# Substitutions in a nanobody designed against YcfA

The starting design is a 113-residue nanobody modelled against YcfA, a putative RNA binding protein of the HicA-like mRNA interferase family from Methanomicrobiaceae.

Target sequence: MPGRKPVSGETVIKILSKEYGFTVSGRSGSHVRLSKETPAGKVGTVVPLHRELKTGTLRGVLKLAKIDPDDFAQYL

Starting nanobody: QVQLVESGGGLVQPGRSLRLSCAASGYISSINVMAWYRQAPGKQRELVASITVRGYAEYADSVKGRFTISRDNGKNTVYLQMNSLKPEDTAVYYCNVNNGKYWGQGTQVTVSS

The predicted pose of the binder on its target:
Amino acid sequence: MPGRKPVSGETVIKILSKEYGFTVSGRSGSHVRLSKETPAGKVGTVVPLHRELKTGTLRGVLKLAKIDPDDFAQYL
Amino acid sequence: QVQLVESGGGLVQPGRSLRLSCAASGYISSINVMAWYRQAPGKQRELVASITVRGYAEYADSVKGRFTISRDNGKNTVYLQMNSLKPEDTAVYYCNVNNGKYWGQGTQVTVSS
């Protein structure tokens, strides 16, 4: 459908940063590592810098980040 | 590239309150999360509370119900309202930005009868 915005790695990084408090902690090639400190410990994930992430890739990012996909979807 | 200036520390009696402030300057558009840590003598520094740009806050169990973190995005300032202070809250309190990336110089809080 025309007008549907693709979910890019850059968009996911922005959402994780601004809405969930992650910060970039490193980069390896086209993959960006993010982490945040919580009272229960450090949480991390890795986001590929693709202009469109496949659904399975996004699901993996959110699982490592310990984020409910339905909660994340409200910011898309 | 982010500078942090804390204020509001002091000596207070148990059961009293203090409000800490931390003003951020510099590359403030890069700030994703602001936090308060504390370090008591002989102990490891611990995360007390954090808050995101949108206002989502998290707290250490030891301060839940007594401390409230808040943020004024217009002033790029984070606050820690500390109620019902106990001697165990005695520490240097540090303002932090972005999960350990930028730190203030600290402000002493002493709770003593």

All structures and outcomes here come from comparing computed predictions, not from measurements. Numbering runs sequentially along each chain, without an antibody scheme.

In the binder's CDR1 loop, Ser29 and Asn32 hydrogen-bond to target Lys18, Asn32 also bonds to the backbone of target Phe22, and Val33 rests on target Gly21. Framework Leu47 covers target Glu37 to Pro39, while Arg54 in CDR2 forms a salt bridge with target Glu19. In CDR3, Asn98 lies against target Thr23, and Asn99 hydrogen-bonds to that threonine and to the target backbone at Gly21, Ser35 and Glu37.

## Serine 29 to tyrosine

Q: Is serine 29 to tyrosine predicted to improve on the starting design?

A: No, it is a large step backward. Binder Ser29 makes a backbone hydrogen bond to target Lys18, whereas the variant has no reliable placement on the target. The ring may be too bulky, though no contact shows this.

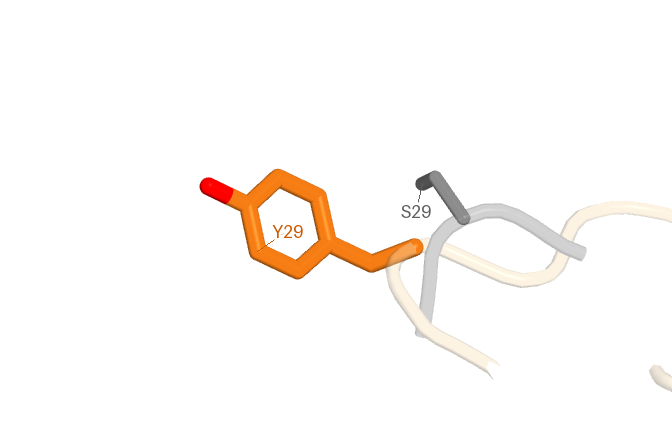
Serine 29 to tyrosine on the earlier pose, with the old side chain gray and the new one orange; target residues, blue in close-ups, are too distant to draw. In every panel, a dashed line is a polar contact in that particular model; a bond that most other predictions lack is treated as absent in the text.

## Arginine 54 to glycine

Q: Which way does arginine 54 to glycine shift affinity?

A: Downward; predicted affinity drops. The arginine lies against target Glu19 and pairs with its charge, while glycine only grazes the surface. Binder Ser29 and Asn32 lose their hydrogen bonds too, suggesting that removing the side chain loosens the surrounding interface.

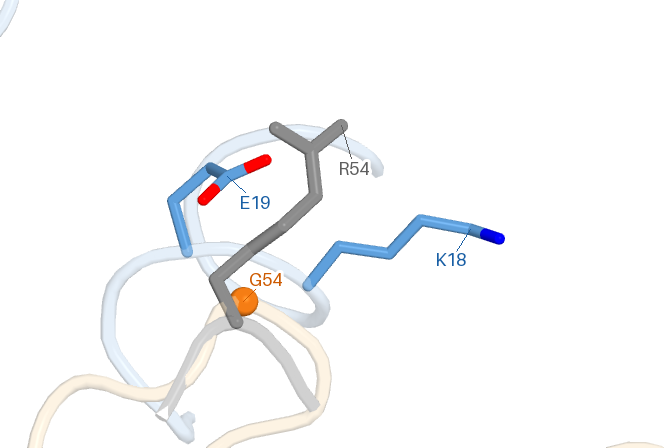
Arginine 54 to glycine, with target Lys18 and Glu19.

## Serine 29 to asparagine, glutamate 58 to isoleucine

Q: Does this pair reduce affinity for the target?

A: Yes, predicted affinity falls sharply. Beforehand, binder Ser29 bonds to target Lys18 and binder Glu58 skims target Lys36, Thr38 and Pro39. Afterward the pose is uncertain, and neither substitution can be singled out.

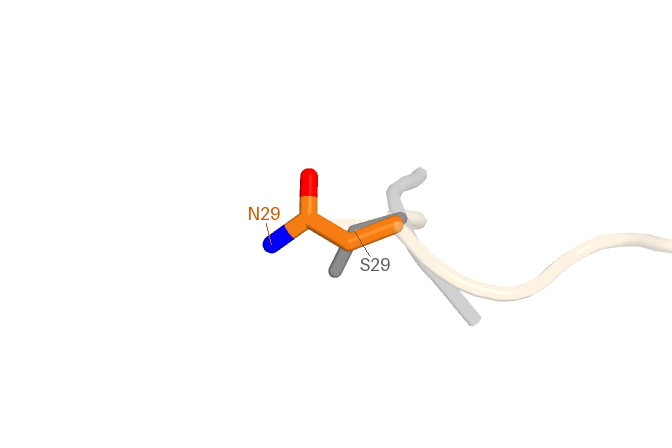
Serine 29 to asparagine on the earlier pose, with no target residue near enough to draw.

## Threonine 52 to serine, valine 53 to lysine

Q: Is this variant a gain, a loss or neutral for binding?

A: A large predicted loss. Binder Thr52 sits lightly over target Lys18 to Gly21, and binder Val53 brushes that lysine. The variant has no dependable pose. Neighboring lysines could repel, but this pair alone cannot establish that.

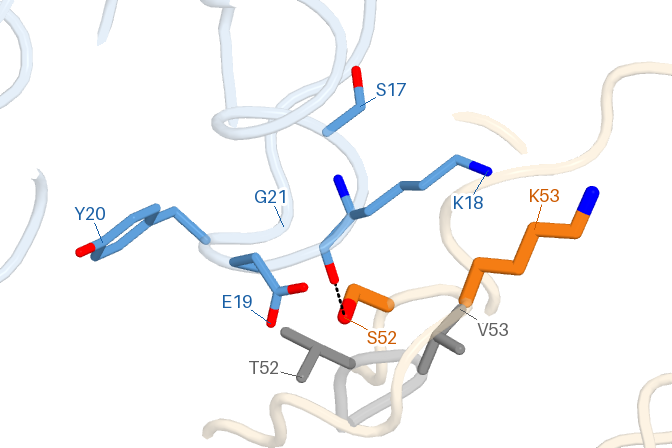
Threonine 52 to serine and valine 53 to lysine, with target Ser17 through Gly21.

## Threonine 52 to serine

Q: Is threonine 52 to serine alone affinity-enhancing, affinity-reducing or neutral?

A: Strongly affinity-enhancing in the prediction, and it becomes the best design so far. Where threonine hardly makes contact, serine hydrogen-bonds to the backbone of target Glu19. Binder Arg54 gains packing and a backbone-to-backbone bond with target Lys18, while binder Ser29 and Asn32 give up their bonds to that lysine.

Shedding threonine's methyl group probably lets the hydroxyl reach the target backbone. The result also implicates lysine 53 in the previous loss.

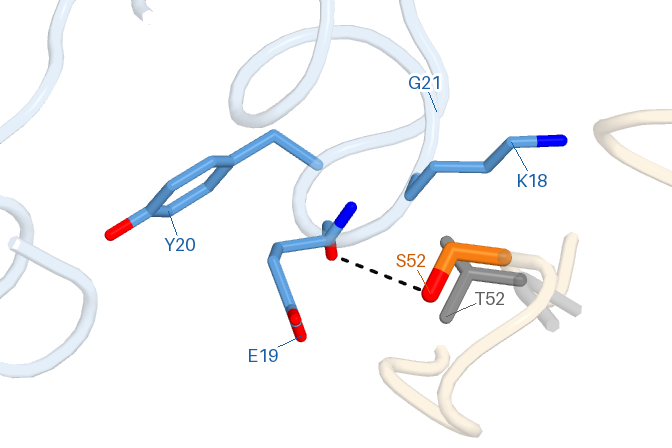
Threonine 52 to serine, with target Lys18 through Gly21.

## Serine 30 to aspartate, tyrosine 56 to arginine

Q: Is this pair predicted to improve on the best design so far?

A: Yes, it is an improvement, and both substitutions are carried forward with Ser52. Binder Tyr56 only skims the target, but arginine lies against target Tyr20, forms a salt bridge with target Asp71 and hydrogen-bonds to target Tyr75. Binder position 30 has no lasting contact before or after. The new contacts suggest a role for arginine, although the two effects are not separated.

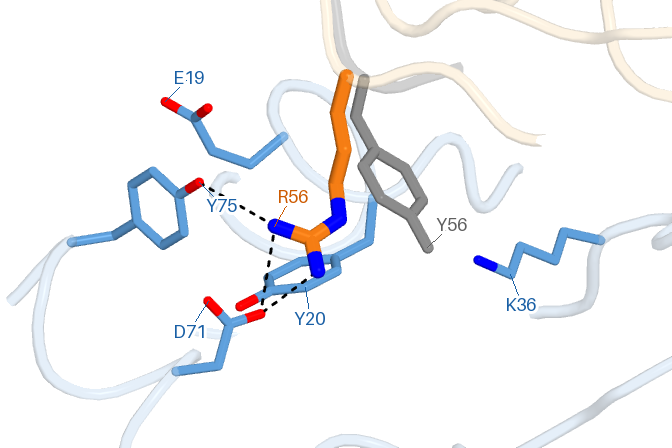
Tyrosine 56 to arginine, with target Glu19, Tyr20, Lys36, Asp71 and Tyr75.

## Arginine 54 to tyrosine, arginine 56 to glycine

Q: In which direction do these substitutions move affinity?

A: Steeply downward, by prediction. Binder Tyr54 keeps the packing and the backbone bond to target Lys18 but loses the salt bridge to target Glu19. Binder Gly56 gives up the contacts with target Tyr20, Asp71 and Tyr75. From this variant alone, either loss could matter.

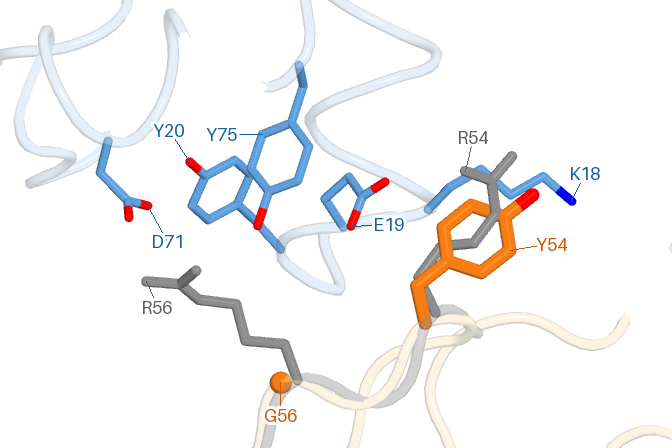
Arginine 54 to tyrosine and arginine 56 to glycine, with target Lys18, Glu19, Tyr20, Asp71 and Tyr75.

## Arginine 54 to tyrosine

Q: Does arginine 54 to tyrosine alone reduce affinity?

A: No, predicted affinity is about steady, and Arg54 stays. Tyrosine preserves the backbone bond and the packing against target Lys18 and Glu19, so the salt bridge appears dispensable. This points to glycine 56 as the main cause of the previous drop.

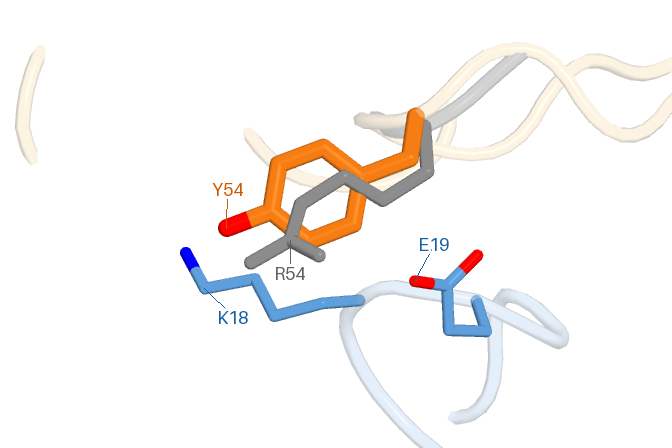
Arginine 54 to tyrosine, with target Lys18 and Glu19.

## Serine 52 to glycine

Q: Is serine 52 to glycine a gain, a loss or neutral?

A: A large loss in modelled binding. In the best design so far, binder Ser52 hydrogen-bonds to the backbone of target Lys18 and Glu19. With glycine those bonds vanish, the binder shifts, and its Leu47 leaves target Glu37 and Thr38. The hydroxyl seems to hold the binder in register.

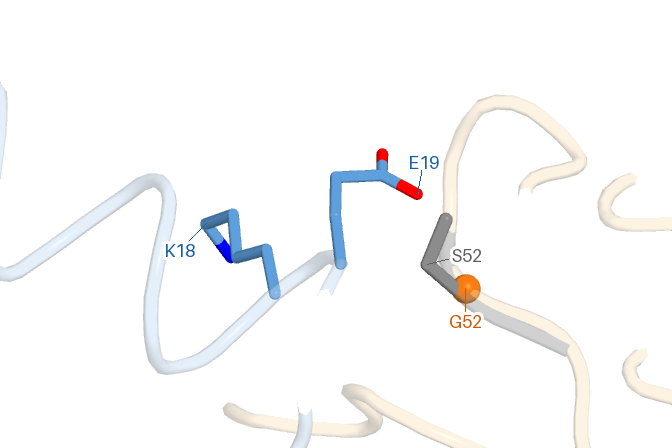
Serine 52 to glycine, with the old binder laid onto the new pose beside target Lys18 and Glu19.

## Arginine 54 to lysine, asparagine 99 to glutamine

Q: Does this pair count as affinity-enhancing, affinity-reducing or neutral?

A: It is predicted to be strongly affinity-reducing. Both substitutions conserve chemistry, yet no trustworthy pose emerges. Glutamine's extra carbon may push the amide past the target backbone groups that binder Asn99 reaches, though the lysine could also contribute.

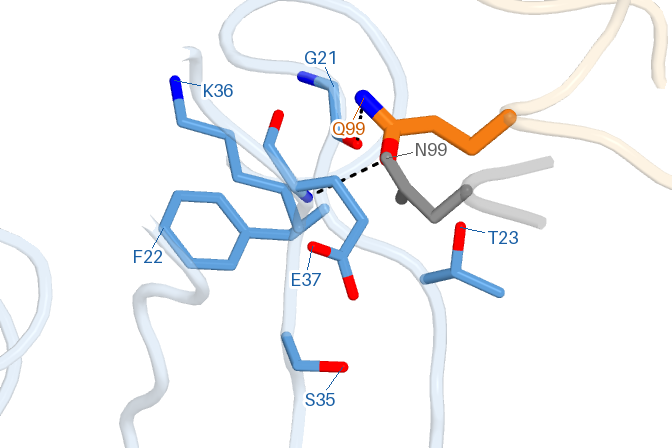
Asparagine 99 to glutamine, with target Gly21 to Thr23 and Ser35 to Glu37.

## Tyrosine 59 to aspartate, asparagine 99 to leucine

Q: Is this variant expected to beat the best design so far?

A: No, it falls far behind, and its placement is unresolved. Binder Tyr59 only brushes target Pro39, whereas binder Asn99 makes side-chain hydrogen bonds that leucine cannot. Losing them is a plausible cause, but the aspartate is not ruled out.

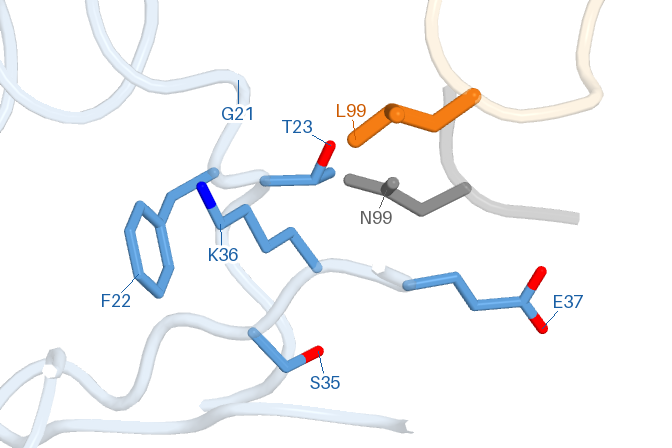
Asparagine 99 to leucine, with target Gly21 to Thr23 and Ser35 to Glu37.

## Serine 52 to aspartate, arginine 54 to methionine

Q: Which way does this pair shift affinity?

A: Far downward in the prediction. Both original residues engage target Lys18 and Glu19, and the variant finds no convincing pose. Adding a negative charge near that glutamate while removing a positive one may cause repulsion.

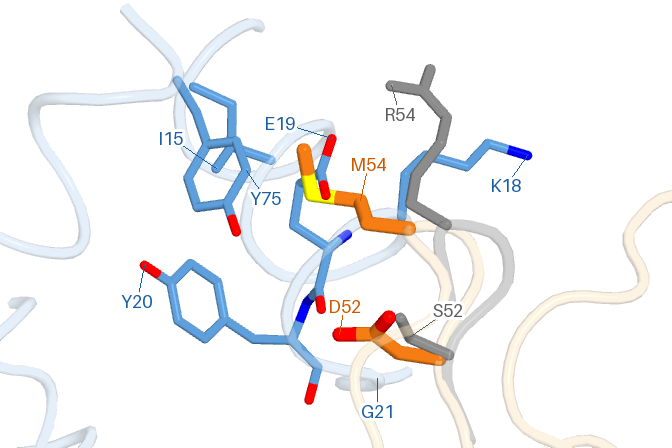
Serine 52 to aspartate and arginine 54 to methionine on the earlier pose, with target Ile15, Lys18 through Gly21, and Tyr75.

## Arginine 56 to asparagine

Q: Does arginine 56 to asparagine weaken binding?

A: No, computed affinity is roughly unchanged, and Arg56 is retained. Asparagine loses target Tyr20 and Asp71 but keeps a hydrogen bond to target Tyr75 and adds bonds to target Glu19, including its backbone. These polar contacts apparently make up for the lost packing and salt bridge.

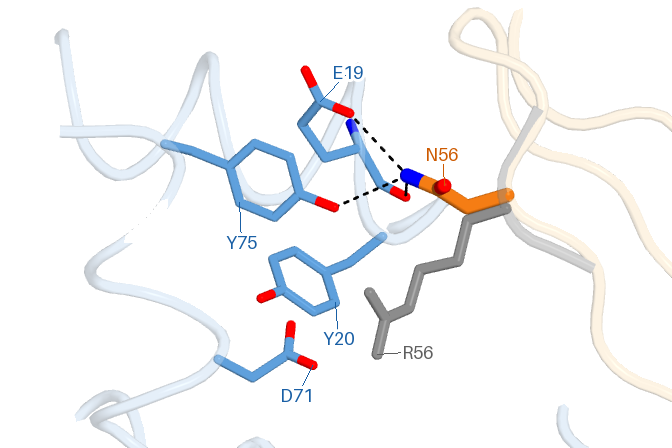
Arginine 56 to asparagine, with target Glu19, Tyr20, Asp71 and Tyr75.

## Valine 53 to isoleucine, glutamate 58 to aspartate

Q: Is this pair a gain, a loss or neutral for binding?

A: Neutral, as modelled, and neither is carried forward. Binder Val53 by now rests against target Lys18, and binder Glu58 forms a salt bridge with target Lys36. The replacements preserve both interactions, suggesting some tolerance for size when the chemistry is kept.

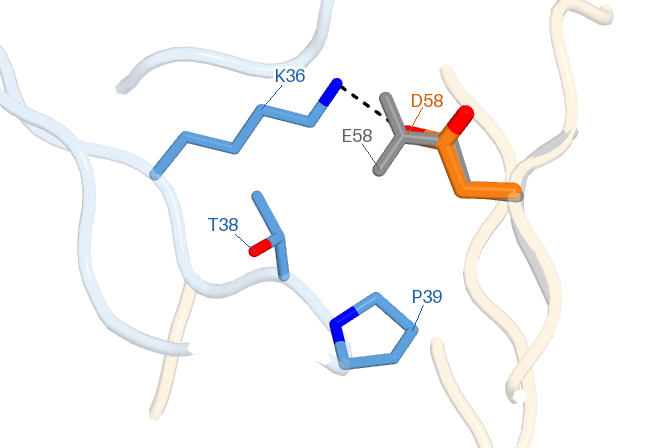
Glutamate 58 to aspartate, with target Lys36, Thr38 and Pro39.

## Serine 52 to arginine, asparagine 99 to lysine

Q: Is this variant affinity-enhancing, affinity-reducing or neutral?

A: Strongly affinity-reducing, by prediction. Two compact residues that bond to the target backbone become long and positively charged, and no reliable pose remains. Either may be too large for its site.

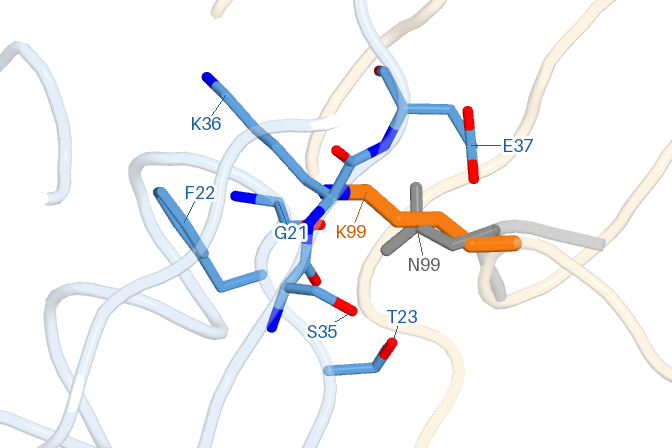
Asparagine 99 to lysine on the earlier pose, with target Gly21 to Thr23 and Ser35 to Glu37.

## Asparagine 32 to tryptophan, arginine 56 to histidine

Q: Are these substitutions predicted to improve the design?

A: No, they are a large step backward. Binder Trp32 spreads over target Ser17, Lys18 and Thr23 but lacks asparagine's bond to the backbone of target Phe22. Binder His56 merely grazes target Glu19, losing arginine's contacts. The added packing seems not to repay the combined polar losses.

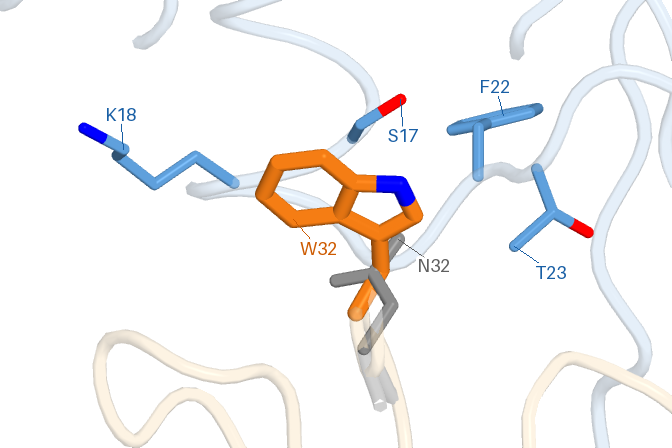
Asparagine 32 to tryptophan, with target Ser17, Lys18, Phe22 and Thr23.

## Asparagine 99 to serine

Q: In which direction does asparagine 99 to serine move affinity?

A: Downward; predicted affinity drops greatly. The binder can no longer be placed with confidence. Serine is polar, but probably cannot span target Gly21, Thr23, Ser35 and Glu37 as the amide does. This single substitution shows that position 99 matters in its own right.

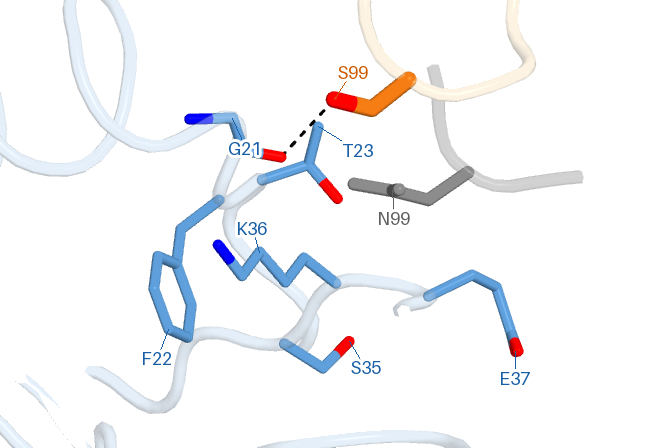
Asparagine 99 to serine, with target Gly21 to Thr23 and Ser35 to Glu37.

## Serine 52 to leucine

Q: Does serine 52 to leucine reduce affinity?

A: Yes, modelled affinity decreases sharply. Leucine trades serine's hydrogen bonds for packing against target Tyr20 and Gly21, and binder Val53 and Arg54 lose their hold on target Lys18. Its nonpolar bulk likely props the loop away.

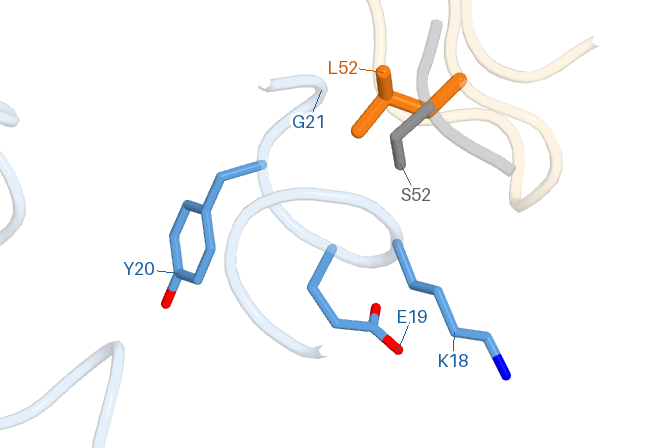
Serine 52 to leucine, with target Lys18 through Gly21.

## Serine 52 to histidine

Q: Is serine 52 to histidine a gain, a loss or neutral?

A: A large predicted loss. Histidine still bonds to the target backbone at Glu19, but not at Lys18. Binder Asn32 and Arg54 lose their bonds to the target backbone, and binder Val33 leaves target Gly21. Hydrogen bonding appears insufficient when the side chain is this large.

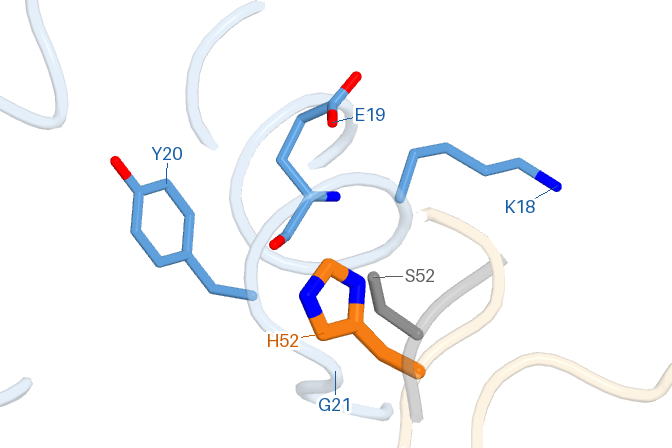
Serine 52 to histidine, with target Lys18 through Gly21.

## The final design and what the target wants

The best design overall carries serine 30 to aspartate, threonine 52 to serine and tyrosine 56 to arginine. It is predicted to bind far better than the start, with a confidently modelled interface.

Final nanobody: QVQLVESGGGLVQPGRSLRLSCAASGYISDINVMAWYRQAPGKQRELVASISVRGRAEYADSVKGRFTISRDNGKNTVYLQMNSLKPEDTAVYYCNVNNGKYWGQGTQVTVSS

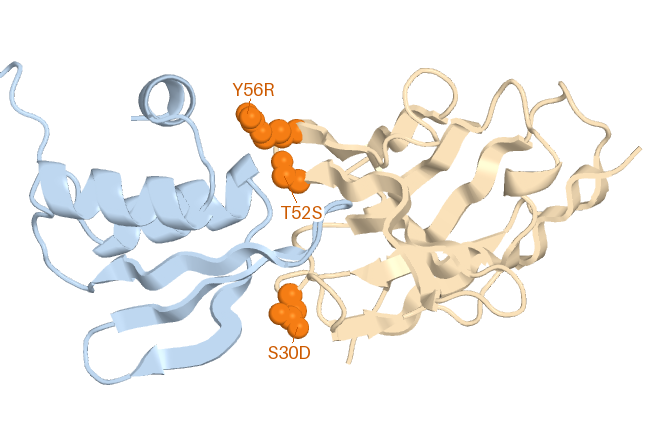
The final complex, with the target pale blue, the binder pale orange and side chains that differ from the start as orange spheres.

The predictions favor compact polar side chains that reach the target's exposed backbone. Binder position 52 does best with serine, bonded to target Lys18 and Glu19, and position 99 with asparagine, linking target Gly21 and Thr23 to Ser35 and Glu37. Position 56 suits a polar residue that reaches target Tyr75 and nearby groups, as arginine and asparagine do.

At binder position 54, arginine and tyrosine serve about equally, so packing seems to matter more than charge. Position 53 accepts valine or isoleucine, and position 58 either acid opposite target Lys36. Binder Asn32 adds a bond to the target backbone, while binder Val33, Leu47, Ala60 and Asn98 supply packing whose importance is untested.

The predictions disfavor glycine at binder positions 52, 54 and probably 56, anything bulkier than serine at 52, and replacing Asn99. They also argue against tyrosine at 29 and, less directly, lysine at 53 beside target Lys18.